Reworking a nanobody's contact with an Erythrobacter glutathione peroxidase

The target surface covered by this binder is a patchwork. Two strands offer greasy side chains flanked by acidic ones, a short helical stretch lies to one side, and loops close the rim. The target is glutathione peroxidase from Erythrobacter, possibly one domain of it, and the binder is a nanobody, which meets it mostly through its first binding loop, CDR1, with help from CDR2 and CDR3. Every structure and every binding effect described here was computed from models, not measured in a laboratory.

Target sequence: MSDEKSNDVPPDHLSVNPRSPAFDAEVLQRGVGIRFKDRVRTDIEEYSISEGWVRVQAGKTVDRKGQPLTIKLTGPVEAWYEDLGDNPPVAKKE
Starting nanobody sequence: QVQLVETGGGLVQPGGSLRLSCTASGFSLMYPIMTWYRQAPGKQRELVAVINLLSGRTNYTDSVRGRFTISRDNTKNMVYLQMNSLKPEDTAVYYCNVRGSDSWGQGTQVTVSS

Modelled complex:
Amino acid sequence: MSDEKSNDVPPDHLSVNPRSPAFDAEVLQRGVGIRFKDRVRTDIEEYSISEGWVRVQAGKTVDRKGQPLTIKLTGPVEAWYEDLGDNPPVAKKE
Amino acid sequence: QVQLVETGGGLVQPGGSLRLSCTASGFSLMYPIMTWYRQAPGKQRELVAVINLLSGRTNYTDSVRGRFTISRDNTKNMVYLQMNSLKPEDTAVYYCNVRGSDSWGQGTQVTVSS
């Protein structure tokens, strides 16, 4: 199948927290753009496209291990790789 | 929500050196790309240097390659631009930014005067 650009999308579930099973350094190093409820966000710490949620930083608050505290928000999630230039393929729930 | 503070600019003679600092907060590592830009009077803002905060990979515009070094402090939200062999054409306001953000700091002035 030679249509690899249309399939070059971030995973369904991704976290920046290295203690999360959804952490993936190889994916994160490419840069992941995220749209949540039709707005591009730069504060997303974790997302699930199929389940329709994100976790965002809760201000400047950190937990006892120094990780940002997050709150979970539900809604449509889309993601793409930032290293693919203009009009990258977008992962979204169908 | 992104906050950017640039420091370290100043007046320097040609051939001199300066080290700029960028403190950045309010963004996640989903977007691990930090960029230095500069803008001279009457010119468009131009890209200078790029660093990936996770991999440490860097890139530079041709006019500064070999003279400027972008780096990071792994223990802080700090990015640096070491500028060596400065030329009058490097005179500009220097800005750092996080890719995907339209928030900008006030910048830091670099003046190279013969």

Residue numbers count straight along each chain, so the nanobody's do not follow an antibody numbering scheme.

In the starting model, M30 of the binder's CDR1 lay deepest in the greasy patch, against the target's L14, V16, I34 and Y47, while its backbone hydrogen-bonded to the backbone of V32. Beside it, L29 packed on V16 and P32 on G31. S28 paired backbone to backbone with T42, and its side chain hydrogen-bonded to the backbone of I44. Y31 reached E82, an acidic target residue that also formed a salt bridge with R99 of CDR3. In CDR2, the side chain of N52 held the backbone of Q29, and L54 rested on L28 and Q29. Each variant below was built on the best design so far and replaced it only if predicted to bind better.

The first variant carried N52Y in CDR2 and R99Y in CDR3. Together they were predicted to impair binding severely, and the model could not place the binder on the target with confidence. N52 had held the backbone of the target's Q29, and R99 had paired with E82. Tyrosine has no positive charge to offer that acid, a likely part of the loss, though the two substitutions cannot be separated. The starting design stayed in place.

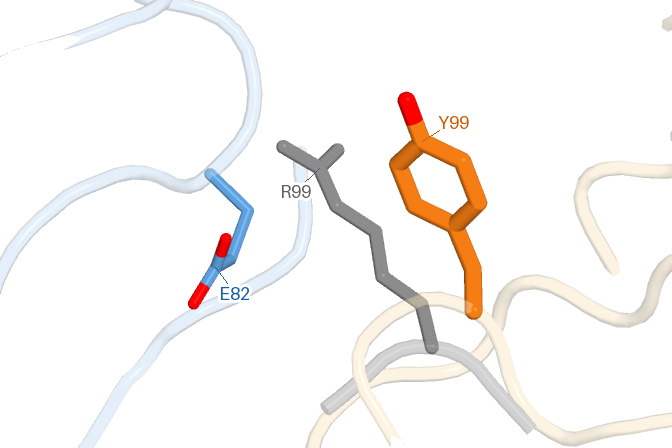
R99Y laid onto the earlier design's pose, with the old side chain in gray, the new one in orange and the target's E82 in blue. Each close-up shows one of several predicted models, with close polar atoms joined by dashes; some don't hold up in repeat predictions, and the text doesn't count them.

The next variant combined S28W and P32S in CDR1 with L54N in CDR2. It was predicted to diminish binding by a wide margin, with no dependable placement on the target. S28 had sat against D43 and bonded to I44, P32 had touched G31, and L54 had covered L28 and Q29. Tryptophan is far larger than serine and probably did not fit so close a contact. The starting design was kept.

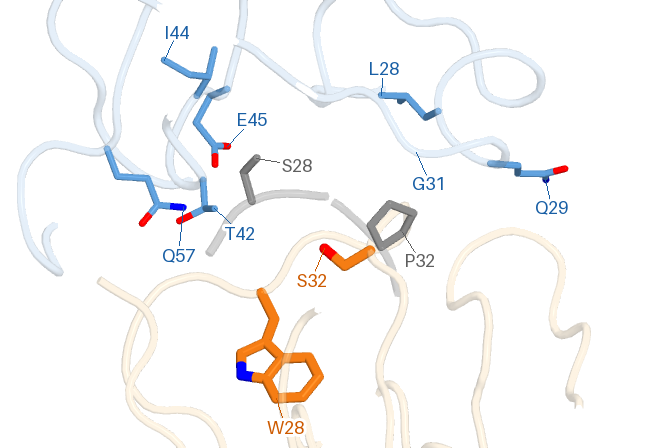
S28W and P32S laid onto the earlier design's pose, near the target's L28, Q29, G31, T42, I44, E45 and Q57.

Another variant brought together G26W and M30I in CDR1 and S55R in CDR2. Binding was predicted to be greatly impaired, and the modelled complex lost its definition. G26 and S55 had made only slight contact with the target, whereas M30 had filled the greasy patch. Isoleucine is shorter than methionine and may not reach as far, but either neighbor could also have done the damage. Nothing was carried forward.

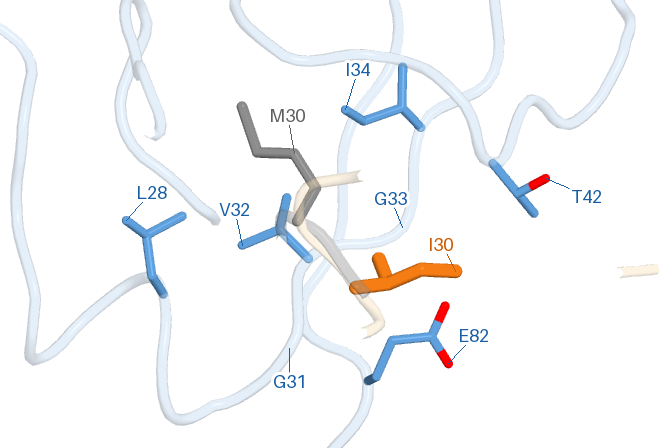
M30I, near the target's L28, G31, V32, G33, I34, T42 and E82.

S28T, L54W and R99W were then made together on the starting design. This variant, too, was predicted to impair binding heavily, without a trustworthy arrangement of the two proteins. Threonine keeps serine's hydroxyl, so S28T is the mildest of the three changes on paper. R99W removed the positive charge that had faced the target's E82, which is a plausible cause, as with R99Y. The best design so far was unchanged.

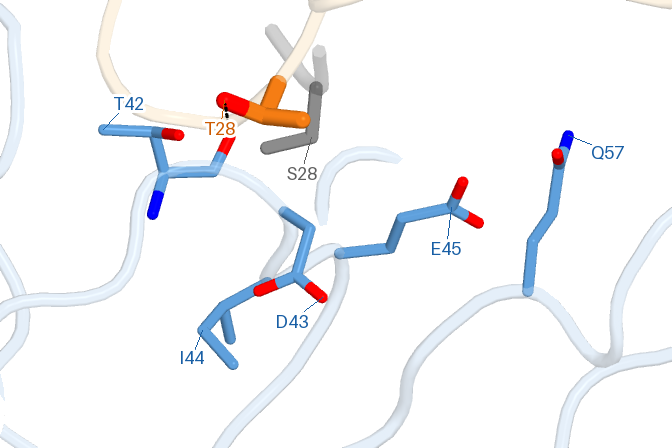
S28T, near the target's T42, D43, I44, E45 and Q57.

The following variant held two neighboring CDR1 substitutions, L29S and M30F. It was predicted to diminish binding strongly, and the binder could not be positioned reliably. L29 had packed on the target's V16, and M30 on the greasy patch around L14 and I34. Serine is small and polar, a poor match for a valine, while phenylalanine is more rigid than methionine. Either may have contributed, and the starting design remained.

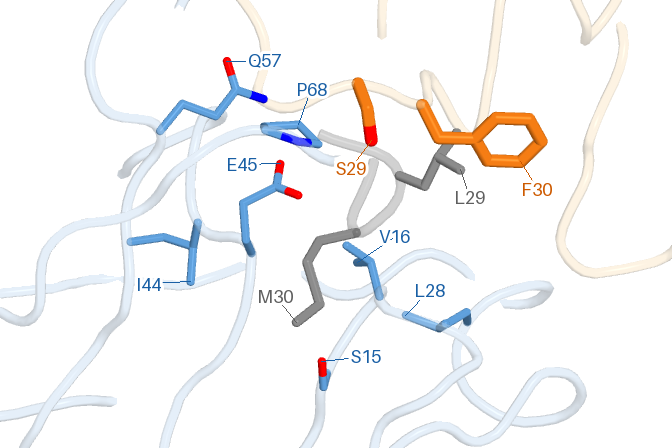
L29S and M30F laid onto the earlier design's pose, near the target's S15, V16, L28, I44, E45, Q57 and P68.

F27G, P32Y and L54V came next as a set. The predicted effect was a large loss of binding, with the interface no longer resolved. F27 had bonded to the target's Q57 through its backbone, P32 had packed on G31, and L54 on L28 and Q29. Valine is smaller than leucine and would probably cover less of the helical stretch, but its share of the loss is unknown. The starting design still stood.

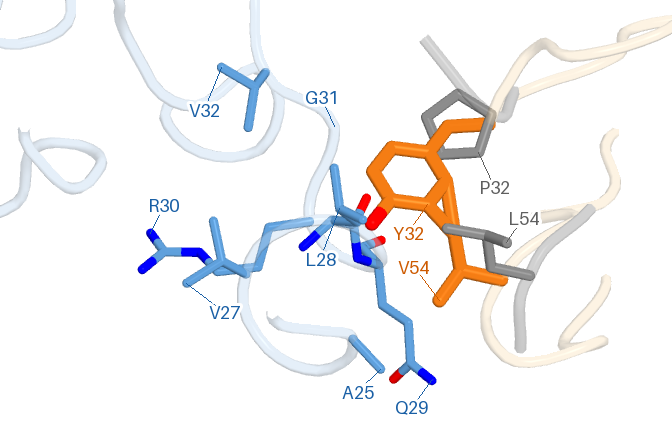
P32Y and L54V laid onto the earlier design's pose, near the target's A25, V27, L28, Q29, R30, G31 and V32.

The next variant paired Y31F with I33H, both in CDR1. It was predicted to improve binding plainly, and it became the best design so far. F31 gave up tyrosine's hydrogen bond to the target's E82 and kept its packing on T42. H33 lightly touched Q29, R30 and G31, where I33 had made no steady contact. M30 now also packed on L28, and P32 on Q29, while R99 lost its hydrogen bond to the backbone of E82. The added packing may have outweighed the lost bonds, but which substitution mattered is not known.

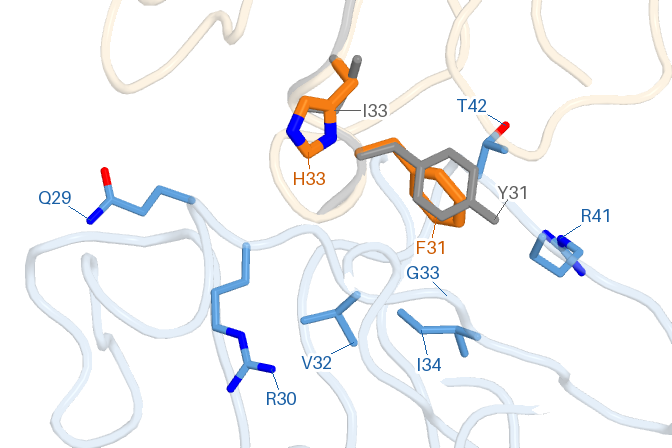
Y31F and I33H, near the target's Q29, R30, V32, G33, I34, R41 and T42.

On this new base, L29S was tried with G100P in CDR3. Binding was predicted to be severely impaired, and no firm placement emerged. L29 had again been packed on the target's V16, where serine offers little greasy surface. G100 had no steady contact with the target, so any harm from proline there would probably come through the loop's shape. The design with F31 and H33 was retained.

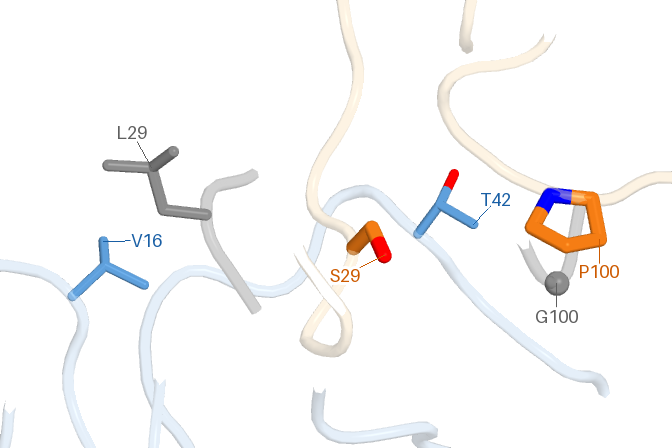
L29S and G100P laid onto the earlier design's pose, near the target's V16 and T42.

A further variant joined L29W, P32W and N52L. It was predicted to diminish binding greatly, with the two chains no longer confidently docked. Leucine cannot form the side-chain hydrogen bond that N52 had made to the backbone of the target's Q29, which probably hurt. The two bulky tryptophans replaced residues that had packed on V16, Q29 and G31, so the blame cannot be assigned. The best design so far held.

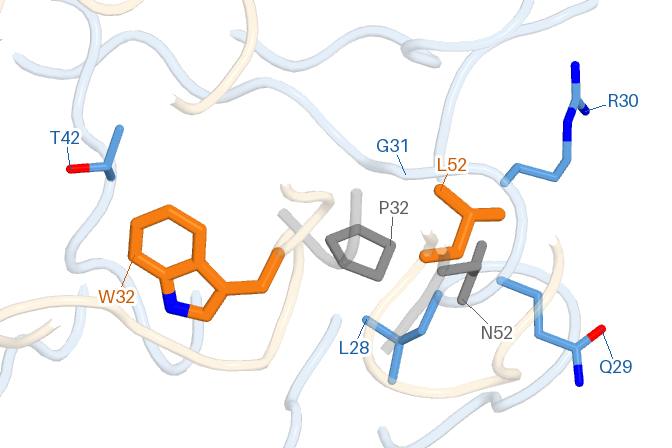
P32W and N52L, near the target's L28, Q29, R30, G31 and T42.

S28V was tested alone, which makes it more informative. This one substitution was predicted to impair binding heavily and left the complex without a reliable model. S28's side chain had hydrogen-bonded to the backbone of the target's I44 and packed on E45. Valine is close to serine in size but has no hydroxyl, so the lost hydrogen bond is the likely reason. S28 was kept.

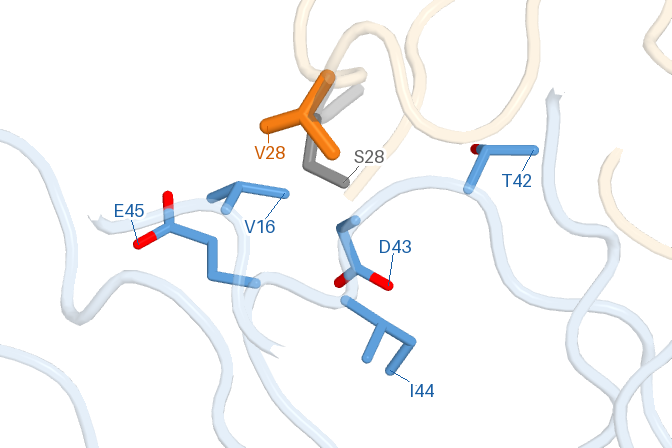
S28V, near the target's V16, T42, D43, I44 and E45.

F27R in CDR1 and G100V in CDR3 formed the next variant. They were predicted to reduce binding by a large amount, again with an unsettled interface. The contacts do not explain this well: F27 only grazed the target's T42, and G100 touched nothing steadily. Arginine does replace a greasy aromatic ring with a charged chain, which may have disturbed the loop itself. The best design so far did not change.

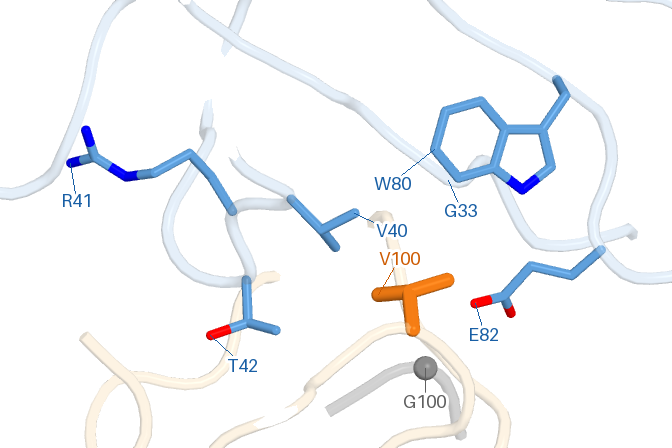
G100V, near the target's G33, V40, R41, T42, W80 and E82.

S28V returned in the next variant, now alongside N52H and L54M in CDR2. The set was predicted to diminish binding severely, and the model gave no convincing arrangement. Since S28V had been just as damaging alone, the missing hydroxyl could account for the result. That leaves the effects of N52H and L54M, beside the target's Q29 and L28, undetermined. The same design was carried on.

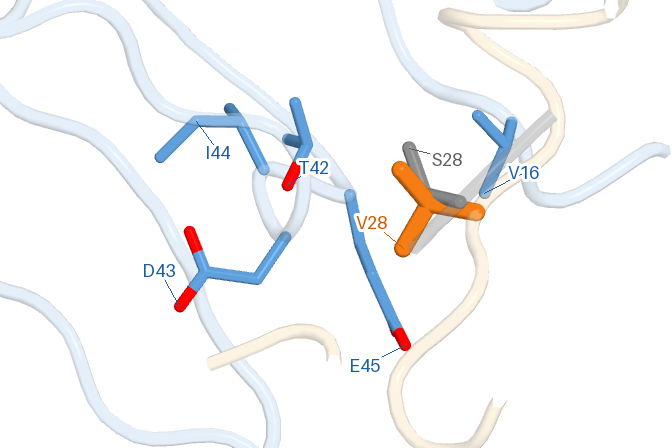
S28V, near the target's V16, T42, D43, I44 and E45.

P32S was then tried alone. It was predicted to impair binding strongly, and the binder's position became uncertain. P32 had packed on the target's Q29 and G31. Serine lacks proline's ring, which both fills space and stiffens the chain, and losing it probably loosened this part of CDR1. P32 therefore stayed.

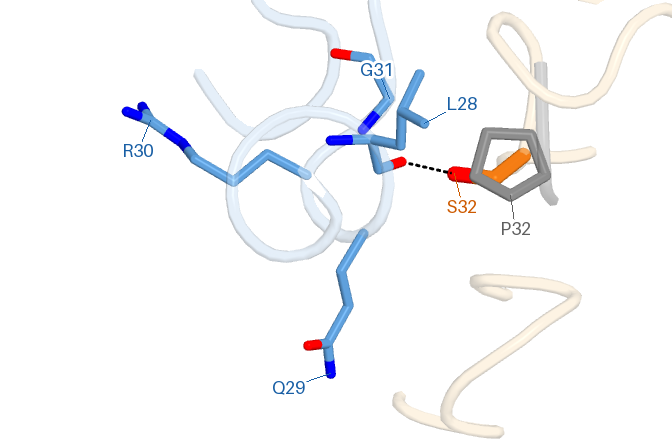
P32S, near the target's L28, Q29, R30 and G31.

Another variant combined S28G with N52R and L54M. Binding was predicted to fall sharply, and no stable picture of the complex resulted. Glycine has no side chain, so the hydrogen bond from S28 to the backbone of the target's I44 could not form, a likely contributor. N52R also replaced a compact side chain with a long charged one next to Q29. Nothing here was kept.

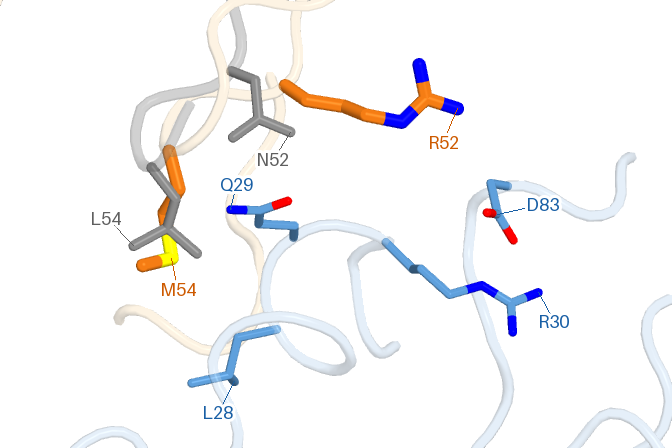
N52R and L54M, near the target's L28, Q29, R30 and D83.

G26E and H33Q, both in CDR1, were tested together. They were predicted to impair binding greatly, with the placement lost once more. G26 had hydrogen-bonded through its backbone to the target's T42, and H33 had only brushed Q29, R30 and G31. Glutamate put a bulky, charged side chain where there had been none, perhaps crowding that contact. The best design so far remained.

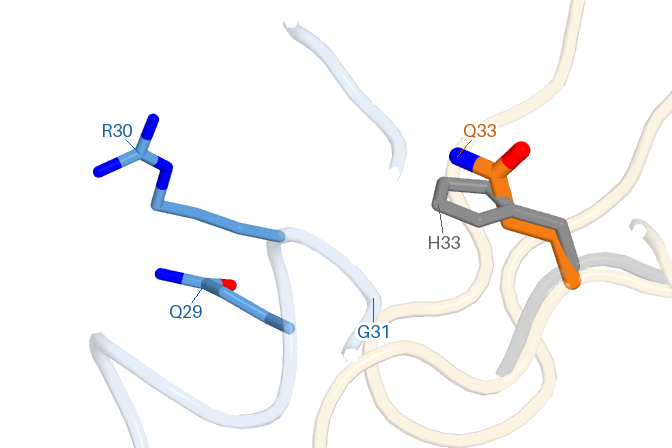
H33Q laid onto the earlier design's pose, near the target's Q29, R30 and G31.

The next pair was H33G in CDR1 and S101R in CDR3. This variant was predicted to diminish binding heavily, and its model was not trustworthy. The contacts offer little explanation, since H33 had touched the target only lightly and S101 not steadily at all. Glycine adds flexibility to a chain, which may have unsettled CDR1. Neither substitution was carried forward.

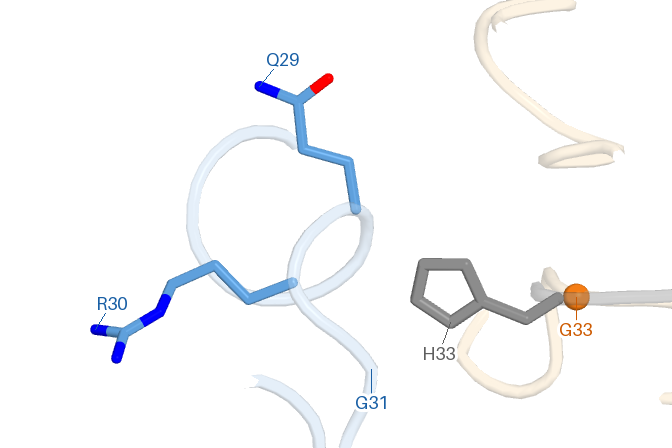
H33G laid onto the earlier design's pose, near the target's Q29, R30 and G31.

F27S was made as a single substitution. It was predicted to impair binding severely, leaving no clear interface. F27 had scarcely met the target, touching only T42, so direct contact does not account for so large an effect. The large aromatic ring may instead support the shape of CDR1, a job that small, polar serine could not do. F27 was retained.

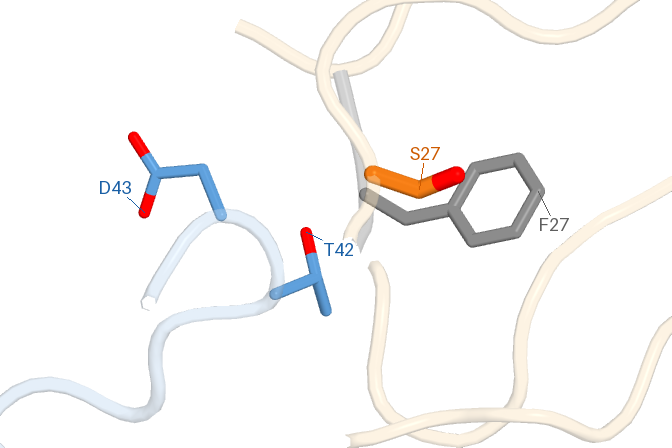
F27S, near the target's T42 and D43.

L54I, in CDR2, was also tested alone. It was predicted to boost binding plainly, and it was carried forward. I54 kept the packing on the target's L28 and Q29 and added A25. The two side chains are equally greasy and equal in size but branch differently, so a slightly better fit is the probable reason.

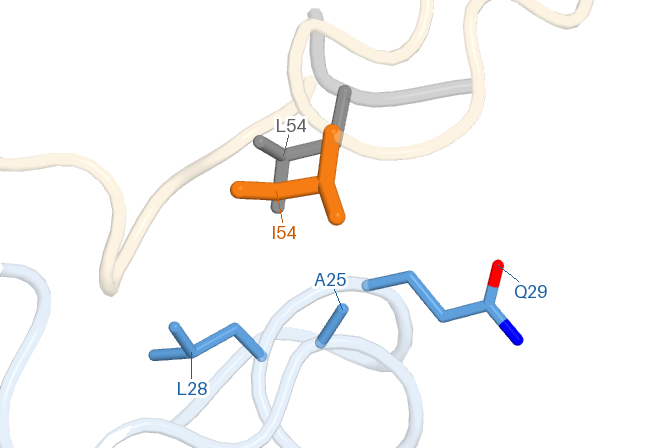
L54I, near the target's A25, L28 and Q29.

The next variant held L29P and F31S in CDR1 and I54L in CDR2, the last restoring the original leucine. It was predicted to improve binding by a large margin and became the best design so far. P29 still packed on the target's V16 and S31 on T42, while L54 gave up A25. Elsewhere F27 packed on T42, S28 on D43 and M30 on S15, though G26 lost its backbone bond to T42 and P32 its packing on Q29. Proline may have stiffened CDR1, but the three substitutions were never separated.

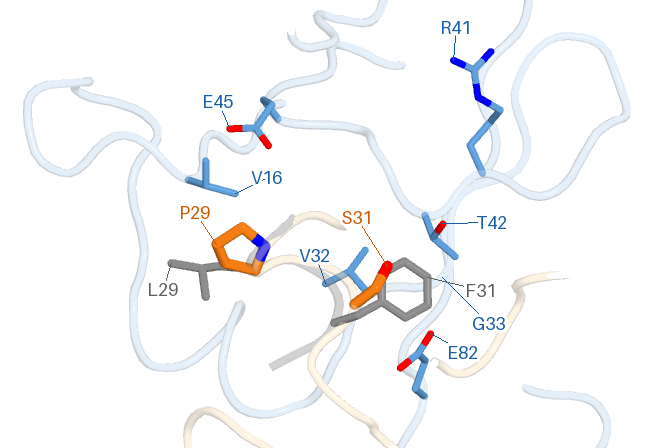
L29P and F31S, near the target's V16, V32, G33, R41, T42, E45 and E82.

That variant was the best overall. It differs from the starting design by L29P, Y31S and I33H, and was predicted to bind far better.

Final nanobody sequence: QVQLVETGGGLVQPGGSLRLSCTASGFSPMSPHMTWYRQAPGKQRELVAVINLLSGRTNYTDSVRGRFTISRDNTKNMVYLQMNSLKPEDTAVYYCNVRGSDSWGQGTQVTVSS

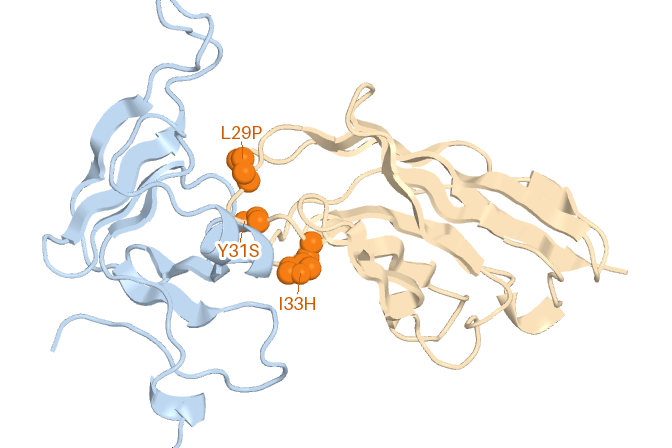
The whole final complex, with the target in pale blue, the binder in pale orange and the side chains that differ from the start shown as orange spheres.

In the final model, H33 hydrogen-bonded to the target's E82, and R99 held the backbone of the same residue, although the original salt bridge was no longer seen.

Taken together, the predictions favor a binder whose CDR1 carries most of the interface. Position 28 wants a small side chain with a hydroxyl, to meet the backbone of the target's I44; valine failed there even alone. Position 30 appears to want methionine's long, flexible, greasy chain against L14, V16, I34 and Y47, since isoleucine and phenylalanine both failed, though always in company. Position 32 favors proline, as serine alone was enough to undo the model. Position 27 favors phenylalanine, even though its direct contact is small.

Position 29 accepted leucine or proline against V16, while serine and tryptophan appeared only in failed combinations. Position 31 tolerated tyrosine, phenylalanine and serine, so its ring does not seem essential beside T42. Histidine at position 33 was present in both designs that followed its arrival, but its own contribution was never isolated.

In CDR2, N52 is best left to hold the backbone of Q29, and position 54 best kept as leucine or isoleucine over L28 and Q29. In CDR3, the predictions favor keeping R99 near the acidic E82. The substitutions to avoid are those that strip the hydroxyl from position 28, the ring from 27 or the proline from 32. Changes at G26 and G100 also look risky, but they were only ever tested alongside others, so that caution is a tentative one.